# Side-chain swaps in a nanobody against a tetratricopeptide repeat protein

The target is a tetratricopeptide repeat protein, or possibly one domain of it, from Bacillus halotolerans: MKKGLQDAFKIGKKYLIATFHMNLGIVYRSVGQYDLSIQNLMKALQVFQEEKHIFKSKTLFNLFHVLAQKGEMNKALLYFEQGSAIVLRNNDYEYQAKFKLLKGLYFPMKMFL

The starting binder is this nanobody, numbered sequentially rather than by an antibody scheme: QVQLQESGGGLVQAGGSLKLSCTASGLTSNFNEMGWFRQIARKKREFVASILSFDGTTNYLDSVKGRFIISRDDAKNTLYLQMNSLKPEDTAVYYCAADQALLWSTKAEDYSYWGQGTQVTVSS

Structure prediction before any mutation:
């Protein structure tokens, strides 16, 4: 009983720390500090990759965004594919729209056909 | 601009050891993952080992587990590969590689930064 509670507490702290890194990454992107944004988002993704949680797709979306802004287009698409698959599978309509809009902004199709 | 430079290659007899070094310059604090690849003549670069900057977690090619040890010295911006119990099949050009936004990739095409390579030759 005490061991199960200690395990749950450790998982909770790991998630809180990862969420803090995700939020820092979002702020760093908004102020144009792309390298610091990537560093923090990658720290969050490492935790969210190992366990199921609701912030994995948000972390992937923000990685897609900052990598595209930095011009790392192949890497941006890597996280777009992962994130869009998750939000489609989970019926996350809000993030499906966010992924599609941002994809169109940075990866435009030929439009005059 | 980021530059990676390998050293420590050479000729060694089977069963011997070598330690490879890779010194990074530029914005090296931005790397999330660093690693070693090797190329045996006319083949694609093969993943050997990697280490995550965040927590130092490592990943190894199965055939080198227990013989090779990847490590880094953050103060010197240097990545190492300690290669023990070397075999003739370990003969290759060894490359240092790094990237800002990879997590557990064993694919050479995913890494953005590369060194020039250092030759390791293991004689029988």
């Amino acid at each position: 009983m005490k061991k199960g509670l200690q395990d749950a507490f450790k998982i909770g702290k790991k998630y809180l720390i990862a969420t803090f890194h995700m939020n820092l990454g979002i702020v760093y992107r908004s102020v144009g500090q792309y390298d610091l944004s990537i560093q923090n988002l990658m720290k969050a993704l490492q935790v969210f990759q190992e366990e199921k949680h609701i912030f994995k797709s948000k972390t992937l979306f923000n990685l897609f965004h900052v990598l595209a802004q930095k011009g790392e287009m192949n890497k941006a698409l890597l996280y777009f594919e992962q994130g869009s698959a998750i939000v489609l599978r989970n019926n996350d309509y809000e993030y499906q729209a966010k992924f599609k809009l941002l994809k169109g902004l940075y990866f435009p199709m030929k439009m005059f056909l | 601009q980021v530059q990676l430079q390998e050293s420590g290659g050479g000729l060694v007899q089977a069963g011997g050891s070598l330690k490879l070094s890779c010194t990074a310059s530029g914005l090296t604090s931005n790397f999330n993952e660093m690693g070693w690849f090797r190329q045996i003549a006319r083949k694609k670069r093969e993943f050997v080992a990697s280490i995550l900057s965040f927590d130092g977690t490592t990943n190894y090619l199965d055939s080198v587990k227990g013989r090779f040890i990847i490590s880094r010295d953050d103060a010197k911006n240097t990545l190492y590969l300690q290669m023990n119990s070397l075999k003739p099949e370990d003969t290759a050009v060894y490359y240092c590689a790094a990237d800002q936004a990879l997590l557990w990739s064993t694919k050479a095409e995913d890494y953005s930064y590369w060194g020039q390579g250092t030759q390791v030759t293991v004689s029988s």

All structures and binding outcomes here are computed predictions, not measurements.

## 1. Positions 32, 54 and 110

The starting binder is the first reference, and it has no reliable placement on the target, so its contacts are unknown. What happens with N to H at position 32, F to Y at 54 and D to T at 110, one swap in each binding loop (CDR)?

Predicted binding is reduced. The mutant also lacks a reliable placement, leaving no contacts to explain why.

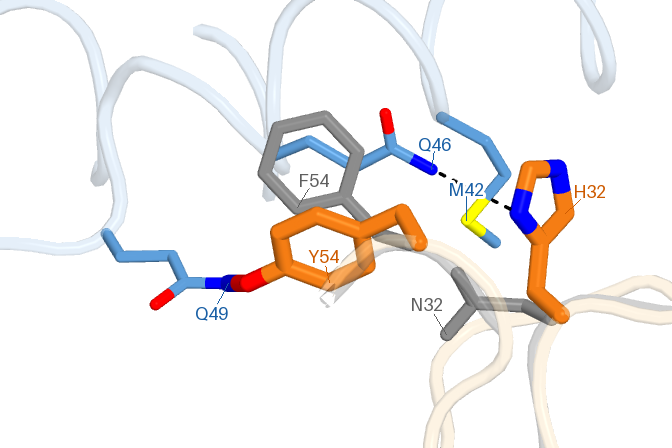
Binder swaps F to Y at 54 and N to H at 32 are overlaid near target M42, Q46 and Q49, with old side chains gray, new ones orange and target residues blue. Dashes in these pictures mark polar contacts in a single prediction; some don't hold up in repeat predictions, and the text doesn't count them.

## 2. Positions 57, 101, 103 and 112

Again with no known contacts to lose, how does the binder take T to V at position 57, A to P at 101, L to Y at 103 and S to R at 112?

These swaps reduce predicted binding, and docking stays uncertain. Proline restricts a loop's backbone, but nothing singles it out here.

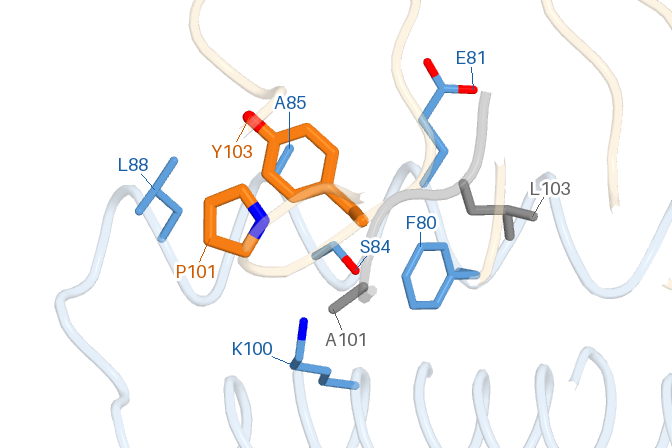
Binder swaps L to Y at 103 and A to P at 101 are overlaid near target F80, E81 and L88.

## 3. Positions 29, 30, 54 and 112

What follows from S to P at position 29, N to D at 30, F to Y at 54 and S to F at 112, all without established partners?

Predicted binding is reduced, and no dependable interface emerges to suggest a cause.

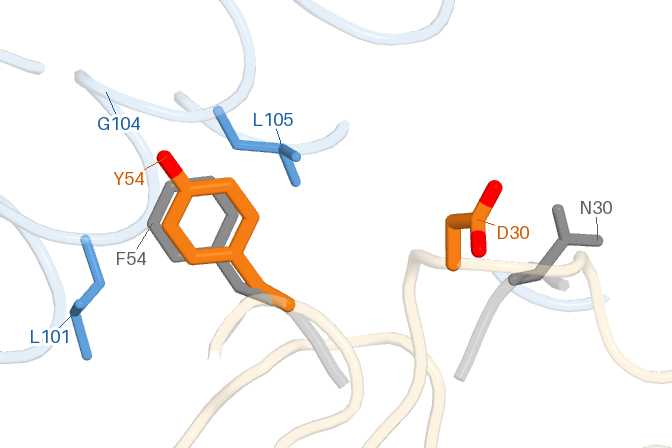
Binder swaps F to Y at 54 and N to D at 30 are overlaid near target L101, G104 and L105.

## 4. Positions 30, 101 and 103

With the reference's contacts still unknown, what is the effect of N to G at position 30, A to P at 101 and L to V at 103?

This mutant has reduced predicted binding. Its position on the target is uncertain, so the loss is unexplained.

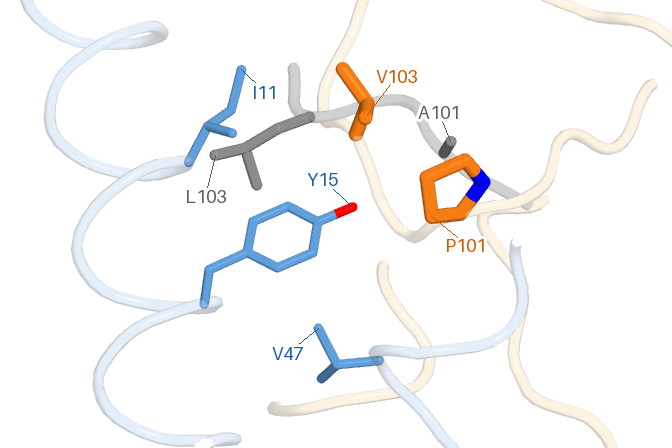
Binder swaps L to V at 103 and A to P at 101 are overlaid near target I11, Y15 and V47.

## 5. Position 55

Binder D55, in CDR2, is negatively charged and has no known partner. What does D to T at position 55 do?

Predicted binding is improved, and this mutant becomes the reference. It has a credible pose, with T55 resting against target Q46 and making a backbone hydrogen bond to it. In this pose, a small neutral side chain may sit beside the glutamine more easily than a carboxylate, which is costly to shield from water.

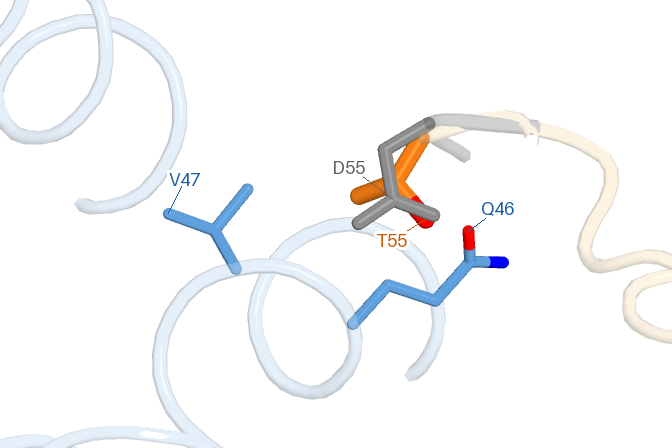
Binder swap D to T at 55 is overlaid beside target Q46 and V47.

## 6. Positions 30, 52 and 54

Binder N30 touches and hydrogen-bonds to target Q39, while binder L52 leans on target Q46. Binder F54 lies against target H21, K43 and V47, its backbone bonding to Q46. How do N to A at position 30, L to F at 52 and F to I at 54 fare?

Predicted binding is greatly reduced, and the pose becomes unreliable. Losing an amide, adding bulk beside Q46 or removing a flat ring could each contribute.

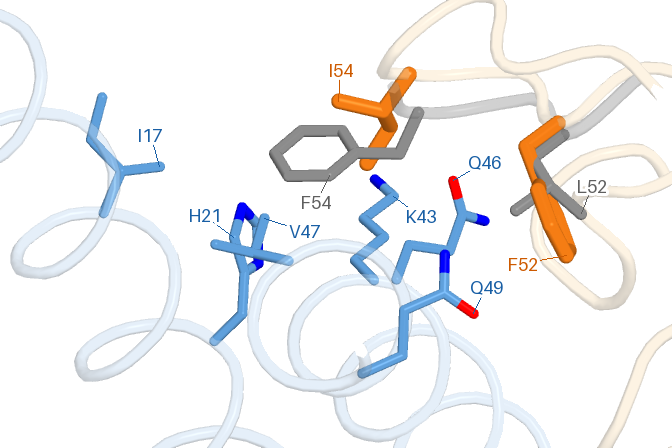
Binder swaps F to I at 54 and L to F at 52 are overlaid near target H21, K43, Q46 and V47.

## 7. Position 52

Binder L52 sits against target Q46. What comes of L to N at position 52, which puts a polar side chain of similar size next to that glutamine?

The swap reduces predicted binding and leaves no trustworthy pose. Although two amides can hydrogen-bond, the result suggests that leucine's nonpolar surface and shape matter more here.

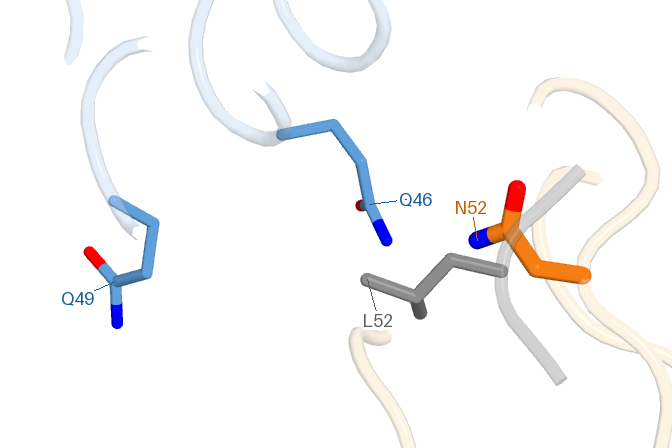
Binder swap L to N at 52 is shown with target Q46 and Q49.

## 8. Position 32

In CDR1, binder N32 touches target M42 and hydrogen-bonds to target Q46. How much difference does N to D at position 32 make, given the nearly identical shapes?

Predicted binding is sharply reduced, and the docking is no longer dependable. Aspartate cannot donate a side-chain hydrogen bond as asparagine can, and it would bring a charge against nonpolar M42. Either could explain the loss.

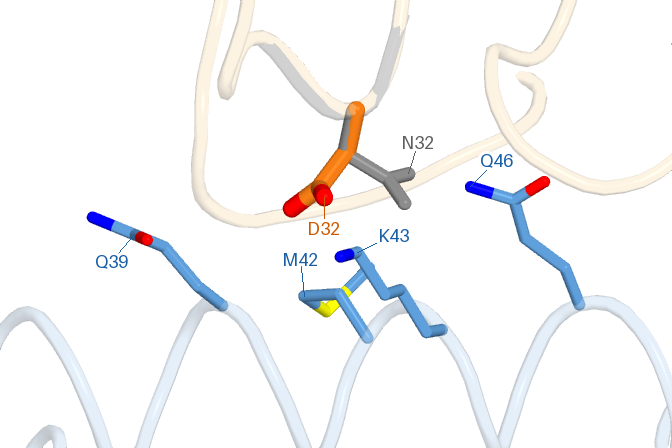
Binder swap N to D at 32 is overlaid near target M42, K43 and Q46.

## 9. Positions 32, 54 and 112

Binder N32 meets target M42 and Q46, binder F54 meets target H21, K43, Q46 and V47, and binder S112 hydrogen-bonds to target K75. What results from N to T at position 32, F to I at 54 and S to E at 112?

The result is greatly reduced predicted binding, with no clear pose. Glutamate could in principle pair with K75, but any such benefit may be outweighed by disturbing two residues around Q46.

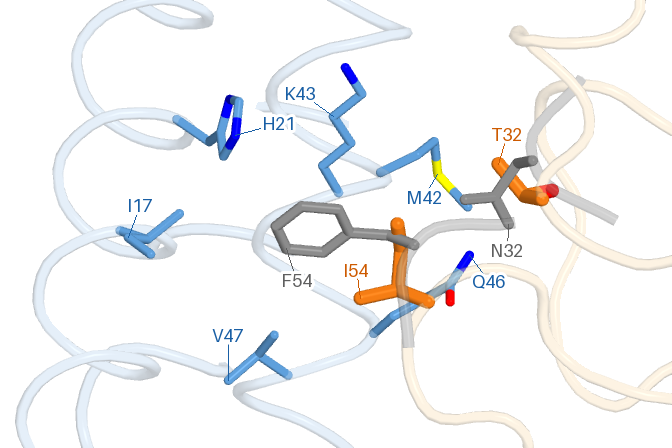
Binder swaps F to I at 54 and N to T at 32 are shown with target H21, M42, K43 and Q46.

## 10. Positions 102, 104 and 110

In CDR3, binder L102 only grazes target M42 and Y79, and binder D110 only grazes target K75. Binder W104 lies against target Q49 and hydrogen-bonds to it. Where do L to I at position 102, W to S at 104 and D to I at 110 lead?

They improve predicted binding, and all three enter the reference. I102 now presses against K75, S104 has no lasting contact, and I110 still only brushes K75. Isoleucine at 102 may suit the lysine's hydrocarbon stem, though no swap is tested alone. The tryptophan's contacts appear dispensable in this combination.

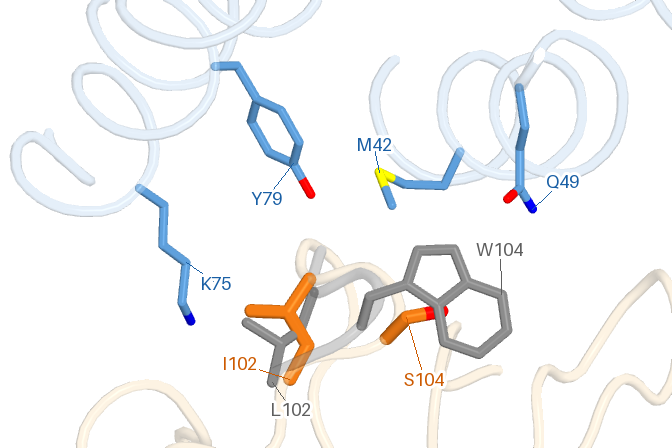
Binder swaps L to I at 102 and W to S at 104 are shown with target M42, Q49, K75 and Y79.

## 11. Positions 30, 52 and 55

Binder N30 now just skims target Q39. Binder L52 and T55 both touch target Q46, with T55 hydrogen-bonding to it through backbone and side chain. What about N to F at position 30, L to F at 52 and T to N at 55?

Predicted binding is much reduced, and the placement turns uncertain. Larger side chains at 52 and 55 might crowd Q46, but the new ring at 30 could also be responsible.

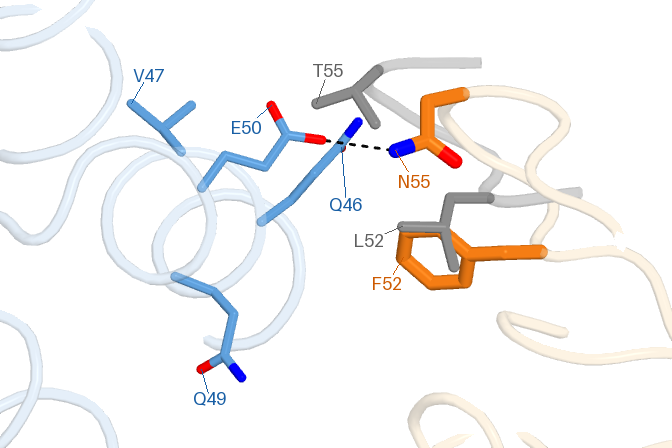
Binder swaps T to N at 55 and L to F at 52 are shown with target Q46, V47 and Q49.

## 12. Positions 54, 55, 99 and 103

Binder F54 touches target K43 and V47 and, like T55, bonds to target Q46. Binder D99 forms a salt bridge with target K75. Binder L103 covers target L45, Q46 and Q49, with a backbone hydrogen bond to target Y79. What is the effect of F to V at position 54, T to V at 55, D to Y at 99 and L to I at 103?

Predicted binding is heavily reduced, with no credible pose. The mutant gives up a ring, threonine's hydroxyl and the charge that pairs with K75, so several causes are plausible.

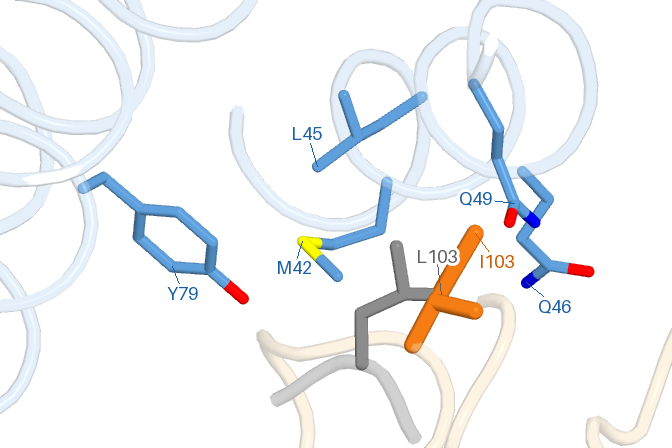
Binder swap L to I at 103 is overlaid near target L45, Q46, Q49 and Y79.

## 13. Positions 52, 54, 100 and 103

Binder L52, F54 and L103 surround target Q46, while binder Q100 makes glancing contact with target D35, I38, M42 and K70. How does the interface respond to L to Y at position 52, F to H at 54, Q to P at 100 and L to G at 103?

These swaps greatly reduce predicted binding, and the pose is lost. Glycine removes leucine's packing surface, and together with proline it may reshape CDR3, though the CDR2 swaps could matter as much.

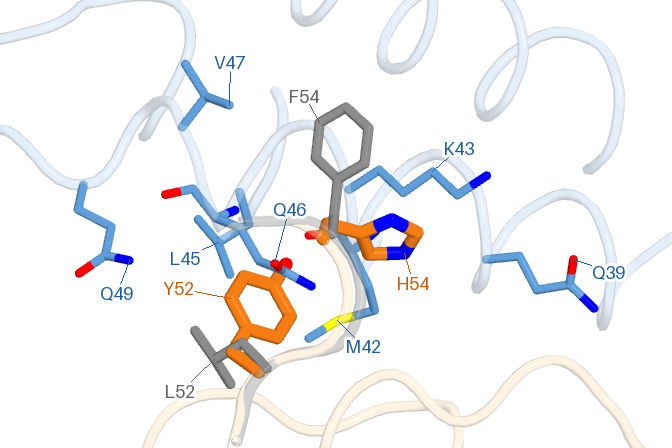
Binder swaps F to H at 54 and L to Y at 52 are overlaid near target K43, Q46, V47 and Q49.

## 14. Positions 30, 100 and 101

Binder N30 and Q100 touch the target only lightly, and the backbone of binder A101 hydrogen-bonds to target Y79. What happens with N to D at position 30, Q to I at 100 and A to I at 101?

Predicted binding is greatly reduced, and the binder has no settled placement. Two adjacent isoleucines, each branched close to the backbone, may fit this loop shape poorly, but the cause is unresolved.

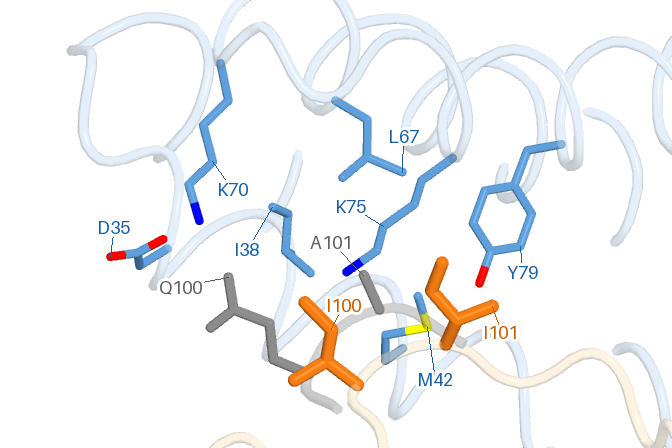
Binder swaps A to I at 101 and Q to I at 100 are shown with target I38, M42, K75 and Y79.

## 15. Position 101

Binder A101 has only a methyl side chain and bonds to target Y79 through its backbone. What does A to L at position 101 do on its own?

It strongly reduces predicted binding. L101 reaches target K75, binder S53 gains a backbone hydrogen bond to target Q46, and binder T55 gains contact with target V47. However, position 101 loses its bond to Y79, perhaps because the larger side chain displaces the backbone in this loop context.

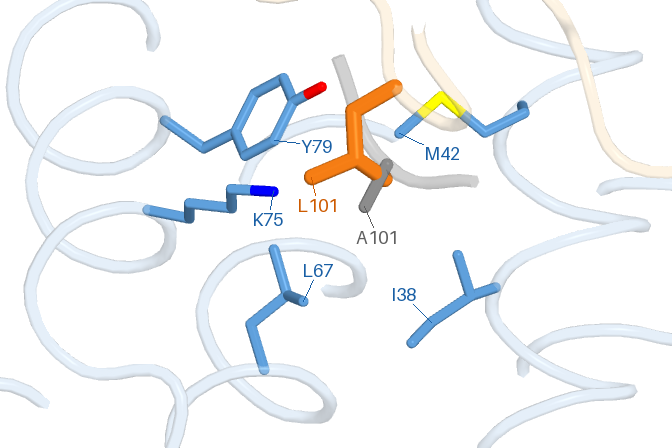
Binder swap A to L at 101 is shown with target M42, L67, K75 and Y79.

## 16. Positions 53, 100, 101 and 105

Binder S53 brushes target Q46, and binder Q100 brushes target D35, I38, M42 and K70. Binder A101 bonds to target Y79, while binder S105 has no lasting partner. What follows from S to T at position 53, Q to K at 100, A to L at 101 and S to T at 105?

Predicted binding is greatly improved, and this mutant takes over as the reference. The binder shifts: L101 nestles against target M42, L67 and K75, and T105 meets target L78, while T53 and K100 hold no steady contact. Binder I102 gains target M42, and binder F54 leaves target K43 to lie on Q46 and Q49. Binder N32 stops packing against M42, as does L52 against Q46.

Leucine at 101 reduces predicted binding alone, so its value seems to depend on its companions. One or more of them may allow a pose in which it reaches this nonpolar patch.

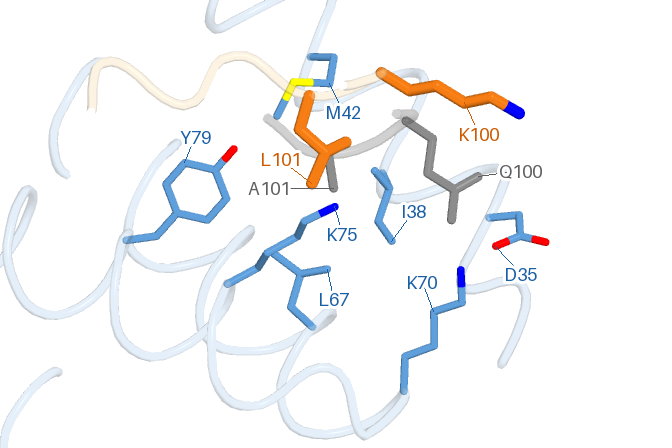
Binder swaps A to L at 101 and Q to K at 100 are shown with target M42, L67, K70 and K75.

## 17. Positions 55, 57 and 111

In the current pose, binder T55, T57 and Y111 have no steady target partners. What comes of T to D at position 55, T to S at 57 and Y to F at 111?

Predicted binding is essentially unchanged, and the reference stays. None of the new residues engages the target either. Aspartate is probably tolerated at 55 now because the shift has taken that position off Q46.

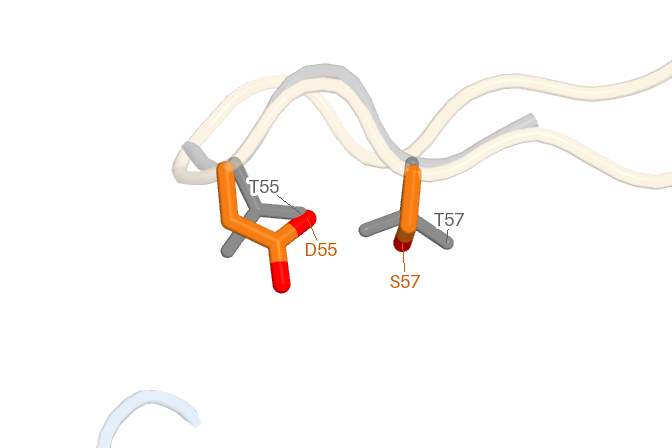
Binder swaps T to D at 55 and T to S at 57 are shown with no target residue close enough to draw.

## 18. Positions 52, 99, 103 and 105

Binder L52 grazes target Q49, and binder D99 pairs with target K75. Binder L103 and T105 both touch target L78, and L103's backbone bonds to target Q82. How do L to Y at position 52, D to S at 99, L to Y at 103 and T to H at 105 fare?

Predicted binding is greatly reduced, and the pose moves. Y52 lies on target Q46 and Q49, and Y103 on L78 and Q82, but S99 and H105 have no stable partners. Binder N32 gains contacts with target M42 and Q46, and binder F54 trades Q49 for target H21. Binder K107 loses its salt bridge to target E81, and binder I110 leaves target N74. The added packing probably cannot offset the lost charge pairs.

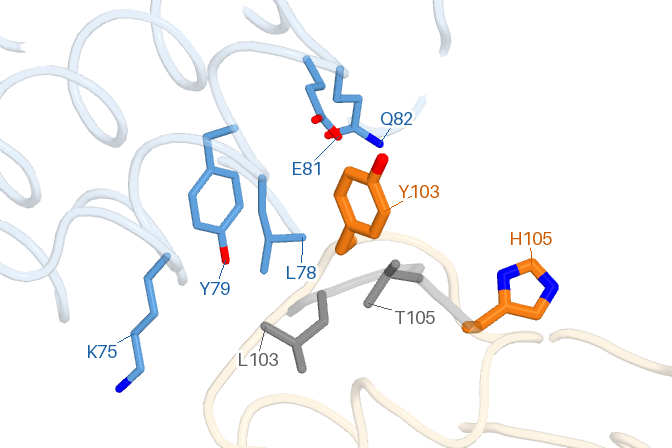
Binder swaps L to Y at 103 and T to H at 105 are shown with target L78, E81 and Q82.

## What the predictions favor

The best design is mutant 16, which carries the swaps of mutants 5 and 10 along with its own. It has a confidently modelled interface and greatly improved predicted binding over the start.

Its sequence is: QVQLQESGGGLVQAGGSLKLSCTASGLTSNFNEMGWFRQIARKKREFVASILTFTGTTNYLDSVKGRFIISRDDAKNTLYLQMNSLKPEDTAVYYCAADKLILSTTKAEIYSYWGQGTQVTVSS

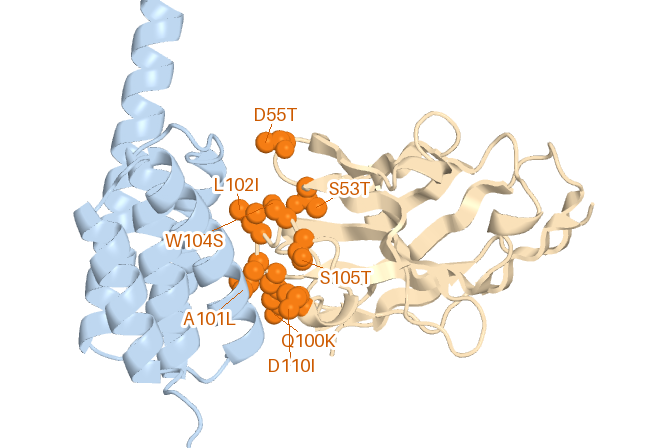
The final complex shows the target in pale blue and the binder in pale orange, with side chains that differ from the start as orange spheres.

The predictions favor a CDR3 that lays aliphatic side chains on the target's helices. Binder L101 covers target M42, L67 and K75, and binder I102 covers target M42, L45 and Q46. Binder L103 and T105 share target L78, and binder I110 rests on target N74 and K75. Backbone hydrogen bonds from I102 to target Y79 and from L103 to target Q82 locate the loop.

Polar contacts complete the modelled fit: an acid at binder 99 and a hydroxyl at 112 for target K75, and a base at binder 107 for target E81. Target Q46 takes a hydrogen bond from the neutral binder N32 and, with target Q49, supports the ring of binder F54.

The clearest things to avoid, judged by single swaps in the earlier pose, are aspartate at binder 32, asparagine at 52 and leucine at 101 without its accompanying swaps. Replacing binder F54, D99 or L103 also coincides with reduced predicted binding, though only ever alongside other swaps. Binder positions 55, 57 and 111 appear to tolerate modest changes in the final pose.